Side-chain replacements in a minibinder against a RelE family toxin

The surface covered by the binder was formed by two neighboring helices near the target's N-terminus, together with strands, loops and a short helical segment from later in the chain. The target was a type II toxin-antitoxin system RelE family toxin from an uncultured Methanobrevibacter species, and the binder was a helical protein of 94 residues. All structures and effects on binding described here were inferred by computation, and none was observed experimentally.

Target sequence: MTSKSSNRIFVSKEYRGFLDELKLSNPKLYERLCDKIREIRSNPFKSKFKNLKNTDGYRRARLGKFRIVYFVEGNKILITRIGLRSHVYKKDYTVNNFTINESY

Starting binder sequence: MSAEERALRRVERLGRRALRRLARRRDFTEAEKDYNLAGVLIFLVYDYAERFGPEVVRRRRREILAIARRVGGPDLEREADQALDEWEAEEAEQ

Each mutant was made from the best design then available, called the template, and was compared with it. The starting design, the first template, had no reliably modelled position on the target.

Replacing Glu91 with Val, in the binder's fourth helix, left predicted binding essentially unchanged. Neither version could be placed on the target with confidence, so there were no contacts to compare, and Glu91 was kept.

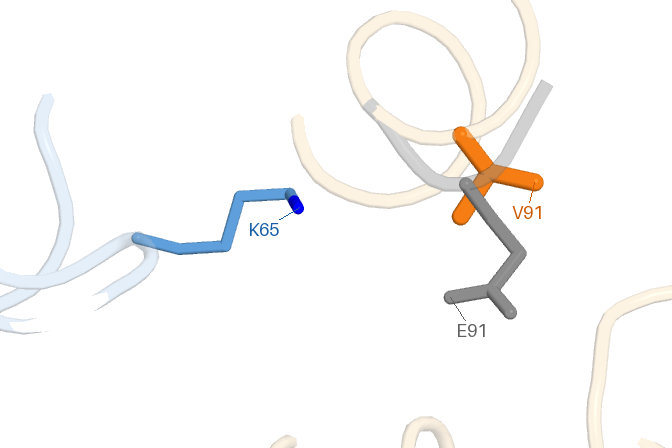
Glu91 to Val near target Lys65, with the old side chain in gray, the new one in orange and target residues in blue. Each close-up shows one of several predicted models, with close polar atoms joined by dashes; only those that persist from model to model count as bonds in the text.

Gly39 to Arg, in the second helix, was computed to be highly favorable. The binder now took up a defined position, with the arginine lying against target Glu14 and Tyr15, forming a salt bridge with the former and a hydrogen bond with the latter. A long side chain with a polar tip probably supplied an anchor that glycine could not, despite the nearby positive charge of target Arg81. This mutant became the template.

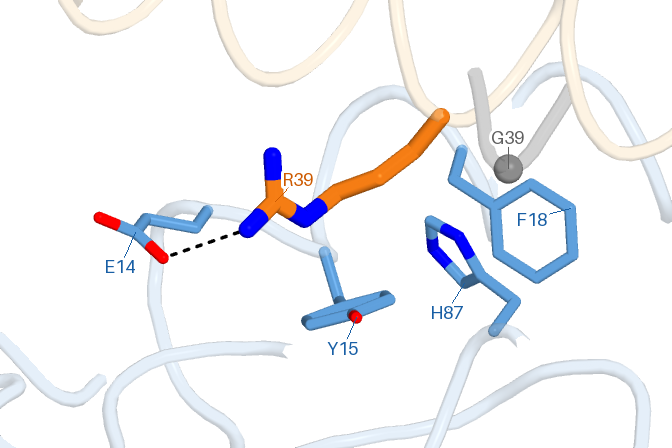
Gly39 to Arg, with target Glu14, Tyr15, Phe18 and His87.

With Arg21 to Tyr in the first helix and Glu90 to Leu in the fourth, predicted binding was much weaker. Arg21 had paired with target Glu21 and rested on Leu24, whereas the tyrosine lay against target Asp20 and hydrogen-bonded to it. Position 90 touched target Ser86 in both designs. Elsewhere, binder Ala18 left target Glu21, and binder Asn36 lost a hydrogen bond to the backbone of target Phe18. Removing a positive charge from this acidic patch was a plausible cause, although the two replacements were not separated. Both were discarded.

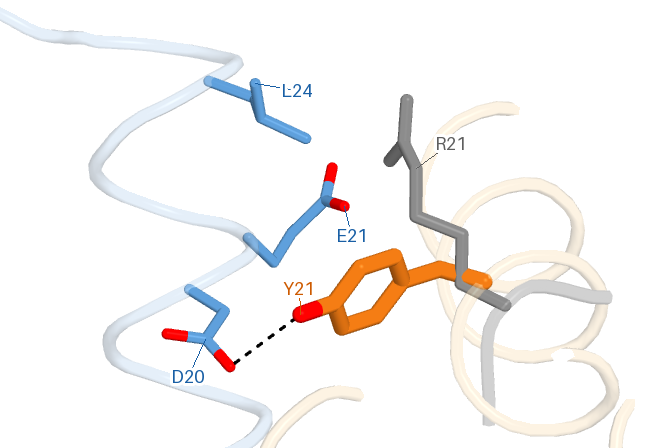
Arg21 to Tyr, with target Asp20, Glu21 and Leu24.

Arg39 to Glu was computed to be strongly unfavorable. The arginine's contacts with target Glu14 and Tyr15 gave way to a model with no dependable binding position. A shorter, negatively charged side chain would be expected to reach less far and to repel Glu14, and Arg39 was retained.

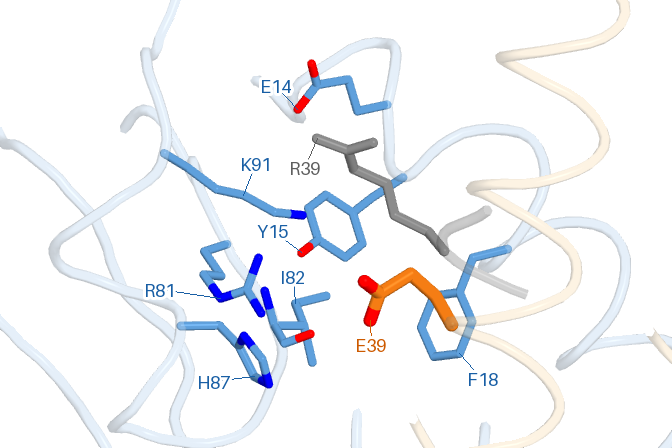
Arg39 to Glu, with surrounding target residues including Glu14, Tyr15 and Arg81.

Changing Glu50 to Pro, late in the second helix, made predicted binding far weaker. The glutamate had lain against target Lys65 and formed a salt bridge with Arg85, while the mutant could not be docked convincingly. Proline lacks both the charge and the backbone amide hydrogen that a helix uses, so either lost attraction or helix distortion could have been responsible. The template stood.

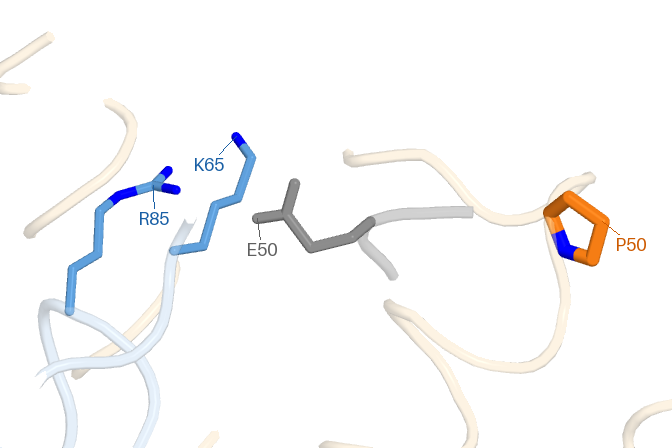
Glu50 to Pro, overlaid on the template's pose, with target Lys65 and Arg85.

The combination of Arg21 to Glu, Arg25 to Tyr and Phe28 to Asn was computed to be very unfavorable. In the template, these residues of the first helix and the following loop had provided salt bridges to target Glu21 and Asp20 and an aromatic contact with target Lys13 and Gly17. The mutant had no well-defined placement. It probably suffered from presenting an acid to an acidic surface while giving up both ion pairs, but no single replacement could be blamed, and none was kept.

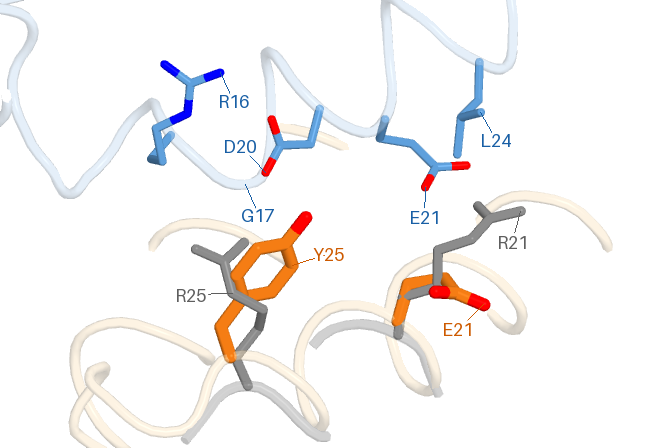
Arg25 to Tyr and Arg21 to Glu, overlaid on the template's pose, with target residues including Asp20, Glu21 and Leu24.

When Arg39 to Gly was paired with Phe43 to Asn in the second helix, predicted binding was again much weaker. Glycine only grazed target Phe18 and His87, leaving the contacts with Glu14 and Tyr15 unfilled. Asn43 still met target Phe18 and Phe66, as the phenylalanine had, but a polar amide is a poor partner for aromatic rings. Both changes may have contributed, and new contacts of binder Tyr46 and Glu86 did not compensate. The mutant was set aside.

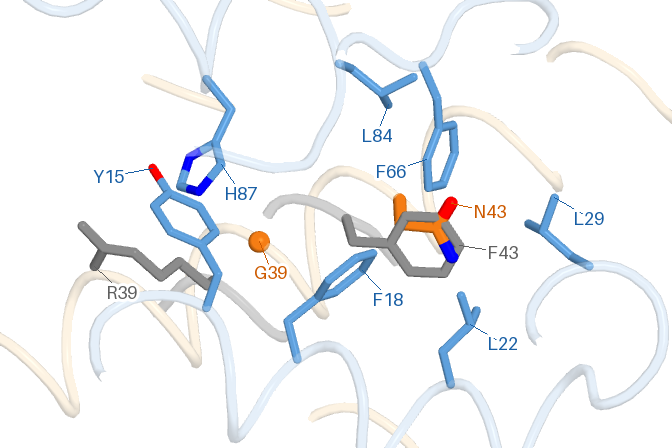
Phe43 to Asn and Arg39 to Gly, with target residues including Tyr15, Phe18, Phe66 and His87.

Tyr35 to Phe, in the second helix, made predicted binding much stronger. The tyrosine had contacted only target Glu14, but the binder shifted and the phenylalanine reached Tyr15 and His87 as well. Binder Leu22, Asn36 and Arg39 gained packing against target Glu21, Phe18 and His87, respectively. Removing the hydroxyl apparently let the ring settle among the target's own rings. The gain came despite the loss of salt bridges from binder Glu32 to target Lys13 and from Arg39 to target Glu14, suggesting that close packing mattered more here than those ion pairs. The mutant was adopted as the template.

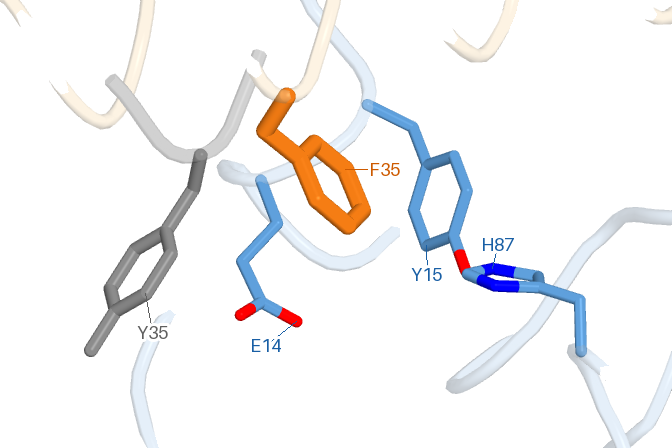
Tyr35 to Phe, with target Glu14, Tyr15 and His87.

Arg17 to Glu, in the first helix, was computed to be about neutral. Neither side chain made lasting contact with the target, which probably explained why a charge reversal was tolerated. Arg17 remained in place.

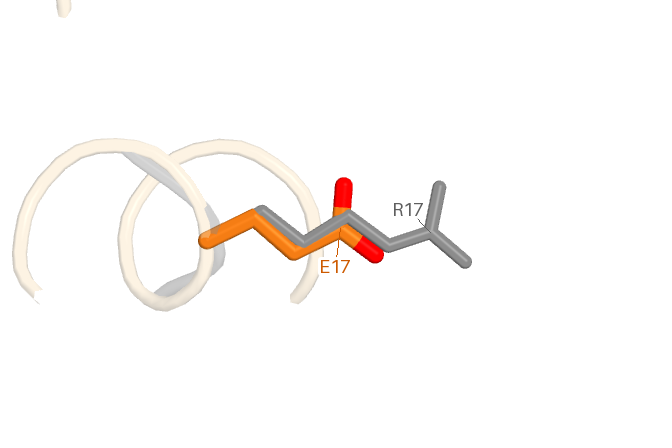
Arg17 to Glu, with no target residue near enough to be drawn.

A mutant carrying Phe35 to Tyr, Asn36 to Phe and Arg39 to Gly had far weaker predicted binding. Phe35 and Arg39 had together covered target Glu14, Tyr15, Phe18 and His87, while Asn36 had hydrogen-bonded to the backbone of target Glu14, Gly17 and Phe18. No trustworthy arrangement of the complex remained. Two replacements undid earlier gains and the third put a bulky ring where an amide had fitted, so their individual costs were unresolved. The template was unchanged.

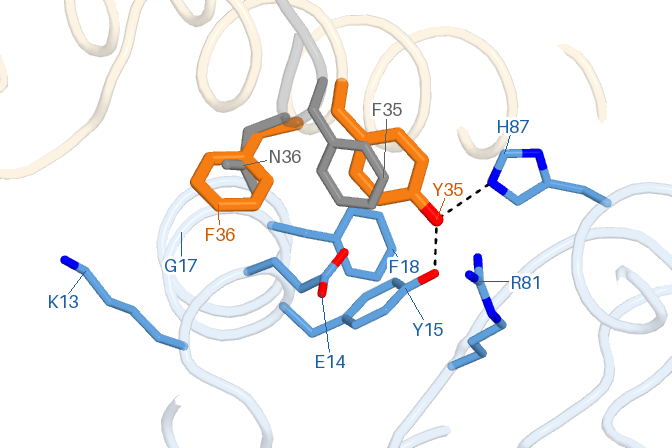
Asn36 to Phe and Phe35 to Tyr, with target residues including Glu14, Tyr15, Gly17, Phe18 and His87.

Ile42 to Val in the second helix, together with Glu86 to Ser in the fourth, was computed to be unfavorable. Ile42 had packed against target Leu84, and Glu86 had hydrogen-bonded to both the side chain and backbone of target Ser86. The shorter residues scarcely reached these partners. Binder Phe35, Asn36 and Tyr46 also lost contacts, although Glu32 and Glu93 gained salt bridges and Glu90 met target Arg85. Side-chain length seemed to matter at one or both positions, and neither replacement was carried forward.

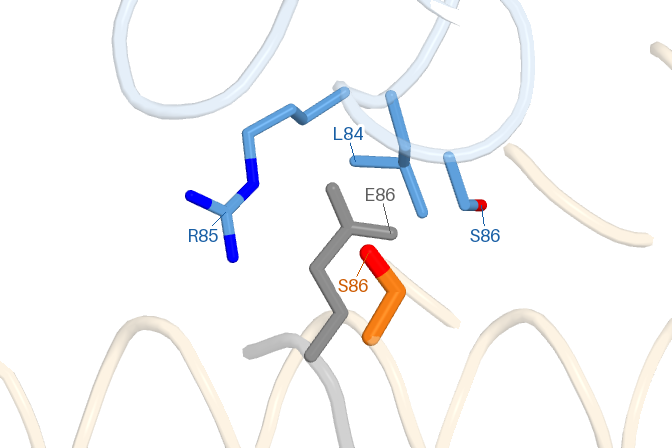
Glu86 to Ser, with target Leu84, Arg85 and Ser86.

Replacing Asn36 with Met and Asp47 with Val, both in the second helix, weakened predicted binding greatly. Methionine still lay on target Gly17 and Phe18 but could not reproduce the asparagine's hydrogen bonds to the backbone. Valine made only slight contact with target Leu29, against which the aspartate had rested. The binder moved, and its Leu14, Arg25 and Phe28 lost their hold on target Ser25, Asp20 and Gly17, respectively. Asn36 may have helped to fix the binder's position, though its effect was not isolated. Both original residues stayed.

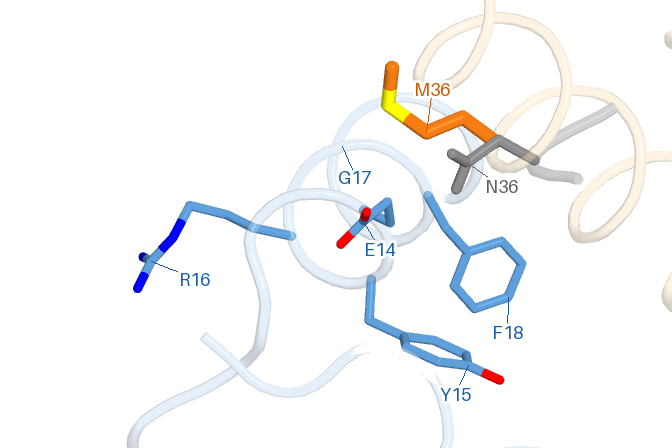
Asn36 to Met, with target Glu14, Tyr15, Arg16, Gly17 and Phe18.

Arg25 to Gln with Asp47 to Asn was computed to be markedly unfavorable. Arg25 had formed a salt bridge with target Asp20, and Asp47 had contacted target Leu29, but the mutant's placement was too uncertain for contacts to be assigned. Both replacements roughly preserved shape while removing a charge, which suggested that at least one of the charges was important. The pair was rejected.

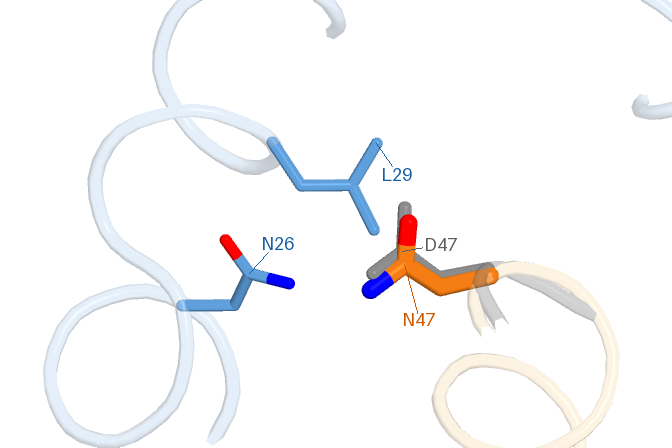
Asp47 to Asn, overlaid on the template's pose, with target Asn26 and Leu29.

With Leu14 to Ile in the first helix and Tyr46 to Ser in the second, predicted binding was stronger. Position 14 lay against target Ser25 before and after. Tyr46 had hydrogen-bonded to the backbone of target Leu63 and Lys65 and packed against Lys65, Phe66 and Leu84, whereas serine kept only Phe66. The contacts did not explain the gain, and neither replacement could be credited alone. Both entered the template.

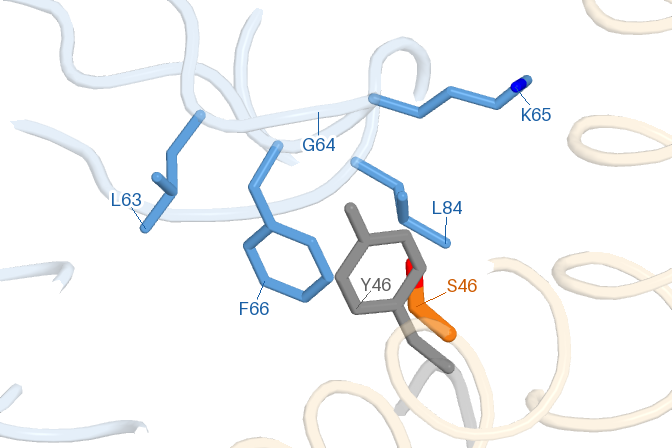
Tyr46 to Ser, with target Leu63, Gly64, Lys65, Phe66 and Leu84.

Phe43 to Ile and Leu44 to His in the second helix, combined with Trp87 to Leu in the fourth, were computed to be favorable. Ile43 gave up target Leu63 but kept the hydrophobic cluster of Phe18, Leu22, Leu29 and Phe66. Leu44 had only brushed target Asn26 and Leu29, whereas histidine packed against Asn26 and hydrogen-bonded to it. Leu87 retained the tryptophan's contact with target Lys65 and added Leu84. Binder Asp27 took over from Glu32 in pairing with target Arg16, binder Glu50 switched from target Lys65 to Arg32, and binder Glu91 lost its salt bridge to Lys65. Compact hydrophobic residues and a polar partner for Asn26 may have improved the fit, though only their joint effect was known. This mutant became the template.

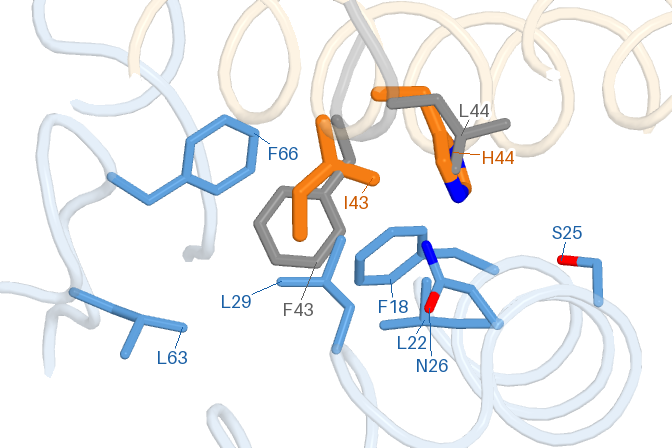
Phe43 to Ile and Leu44 to His, with target residues including Phe18, Leu22, Asn26, Leu29 and Phe66.

Gln94 to Leu, at the binder's C-terminus, made no appreciable difference to predicted binding. Glutamine had only skimmed target Lys65, and leucine made no persistent contact. Binder Glu90 gained a salt bridge to Lys65 without evident benefit, and Gln94 was kept.

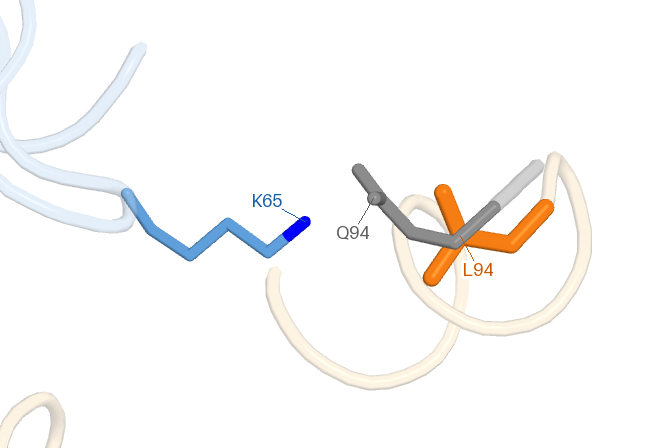
Gln94 to Leu, with target Lys65.

The best design overall therefore carried Leu14 to Ile, Tyr35 to Phe, Gly39 to Arg, Phe43 to Ile, Leu44 to His, Tyr46 to Ser and Trp87 to Leu. Its interface was modelled with confidence, and its predicted binding was far stronger than that of the starting design.

Final binder sequence: MSAEERALRRVERIGRRALRRLARRRDFTEAEKDFNLARVLIIHVSDYAERFGPEVVRRRRREILAIARRVGGPDLEREADQALDELEAEEAEQ

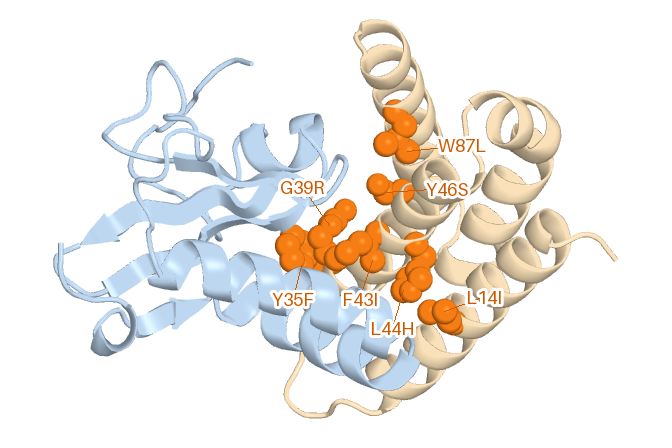
The whole final complex, with the target in pale blue, the binder in pale orange and side chains that differ from the start as orange spheres.

The predictions favored an interface centered on the binder's second helix. The clearest preferences, each isolated by single replacements, were for Phe over Tyr at position 35 and for Arg over Gly or Glu at position 39, both packing near target Tyr15 and His87. Grouped replacements gave less direct support for Asn36 bonding to the target backbone, hydrophobic Ile42 and Ile43 against target Leu84 and the cluster around Phe18 and Phe66, and a hydrogen-bonding His44 beside target Asn26. A small residue sufficed at position 46, as did Leu at 87.

Around this core, the predictions favored complementary polar groups: binder Arg21 and Arg25 facing target Glu21 and Asp20, binder Asp47 and Glu50 facing target Arg32, and binder Glu86 reaching target Ser86. Binder Glu90 lay among target Arg62, Arg67 and Arg85, while positions 17 and 94 mattered little in the replacements tried. The models argued against an acid at position 39 and proline at 50 and, with less certainty, against removing the flanking charges, replacing Asn36 with a nonpolar residue, making position 43 polar or shortening the side chains at 42 and 86.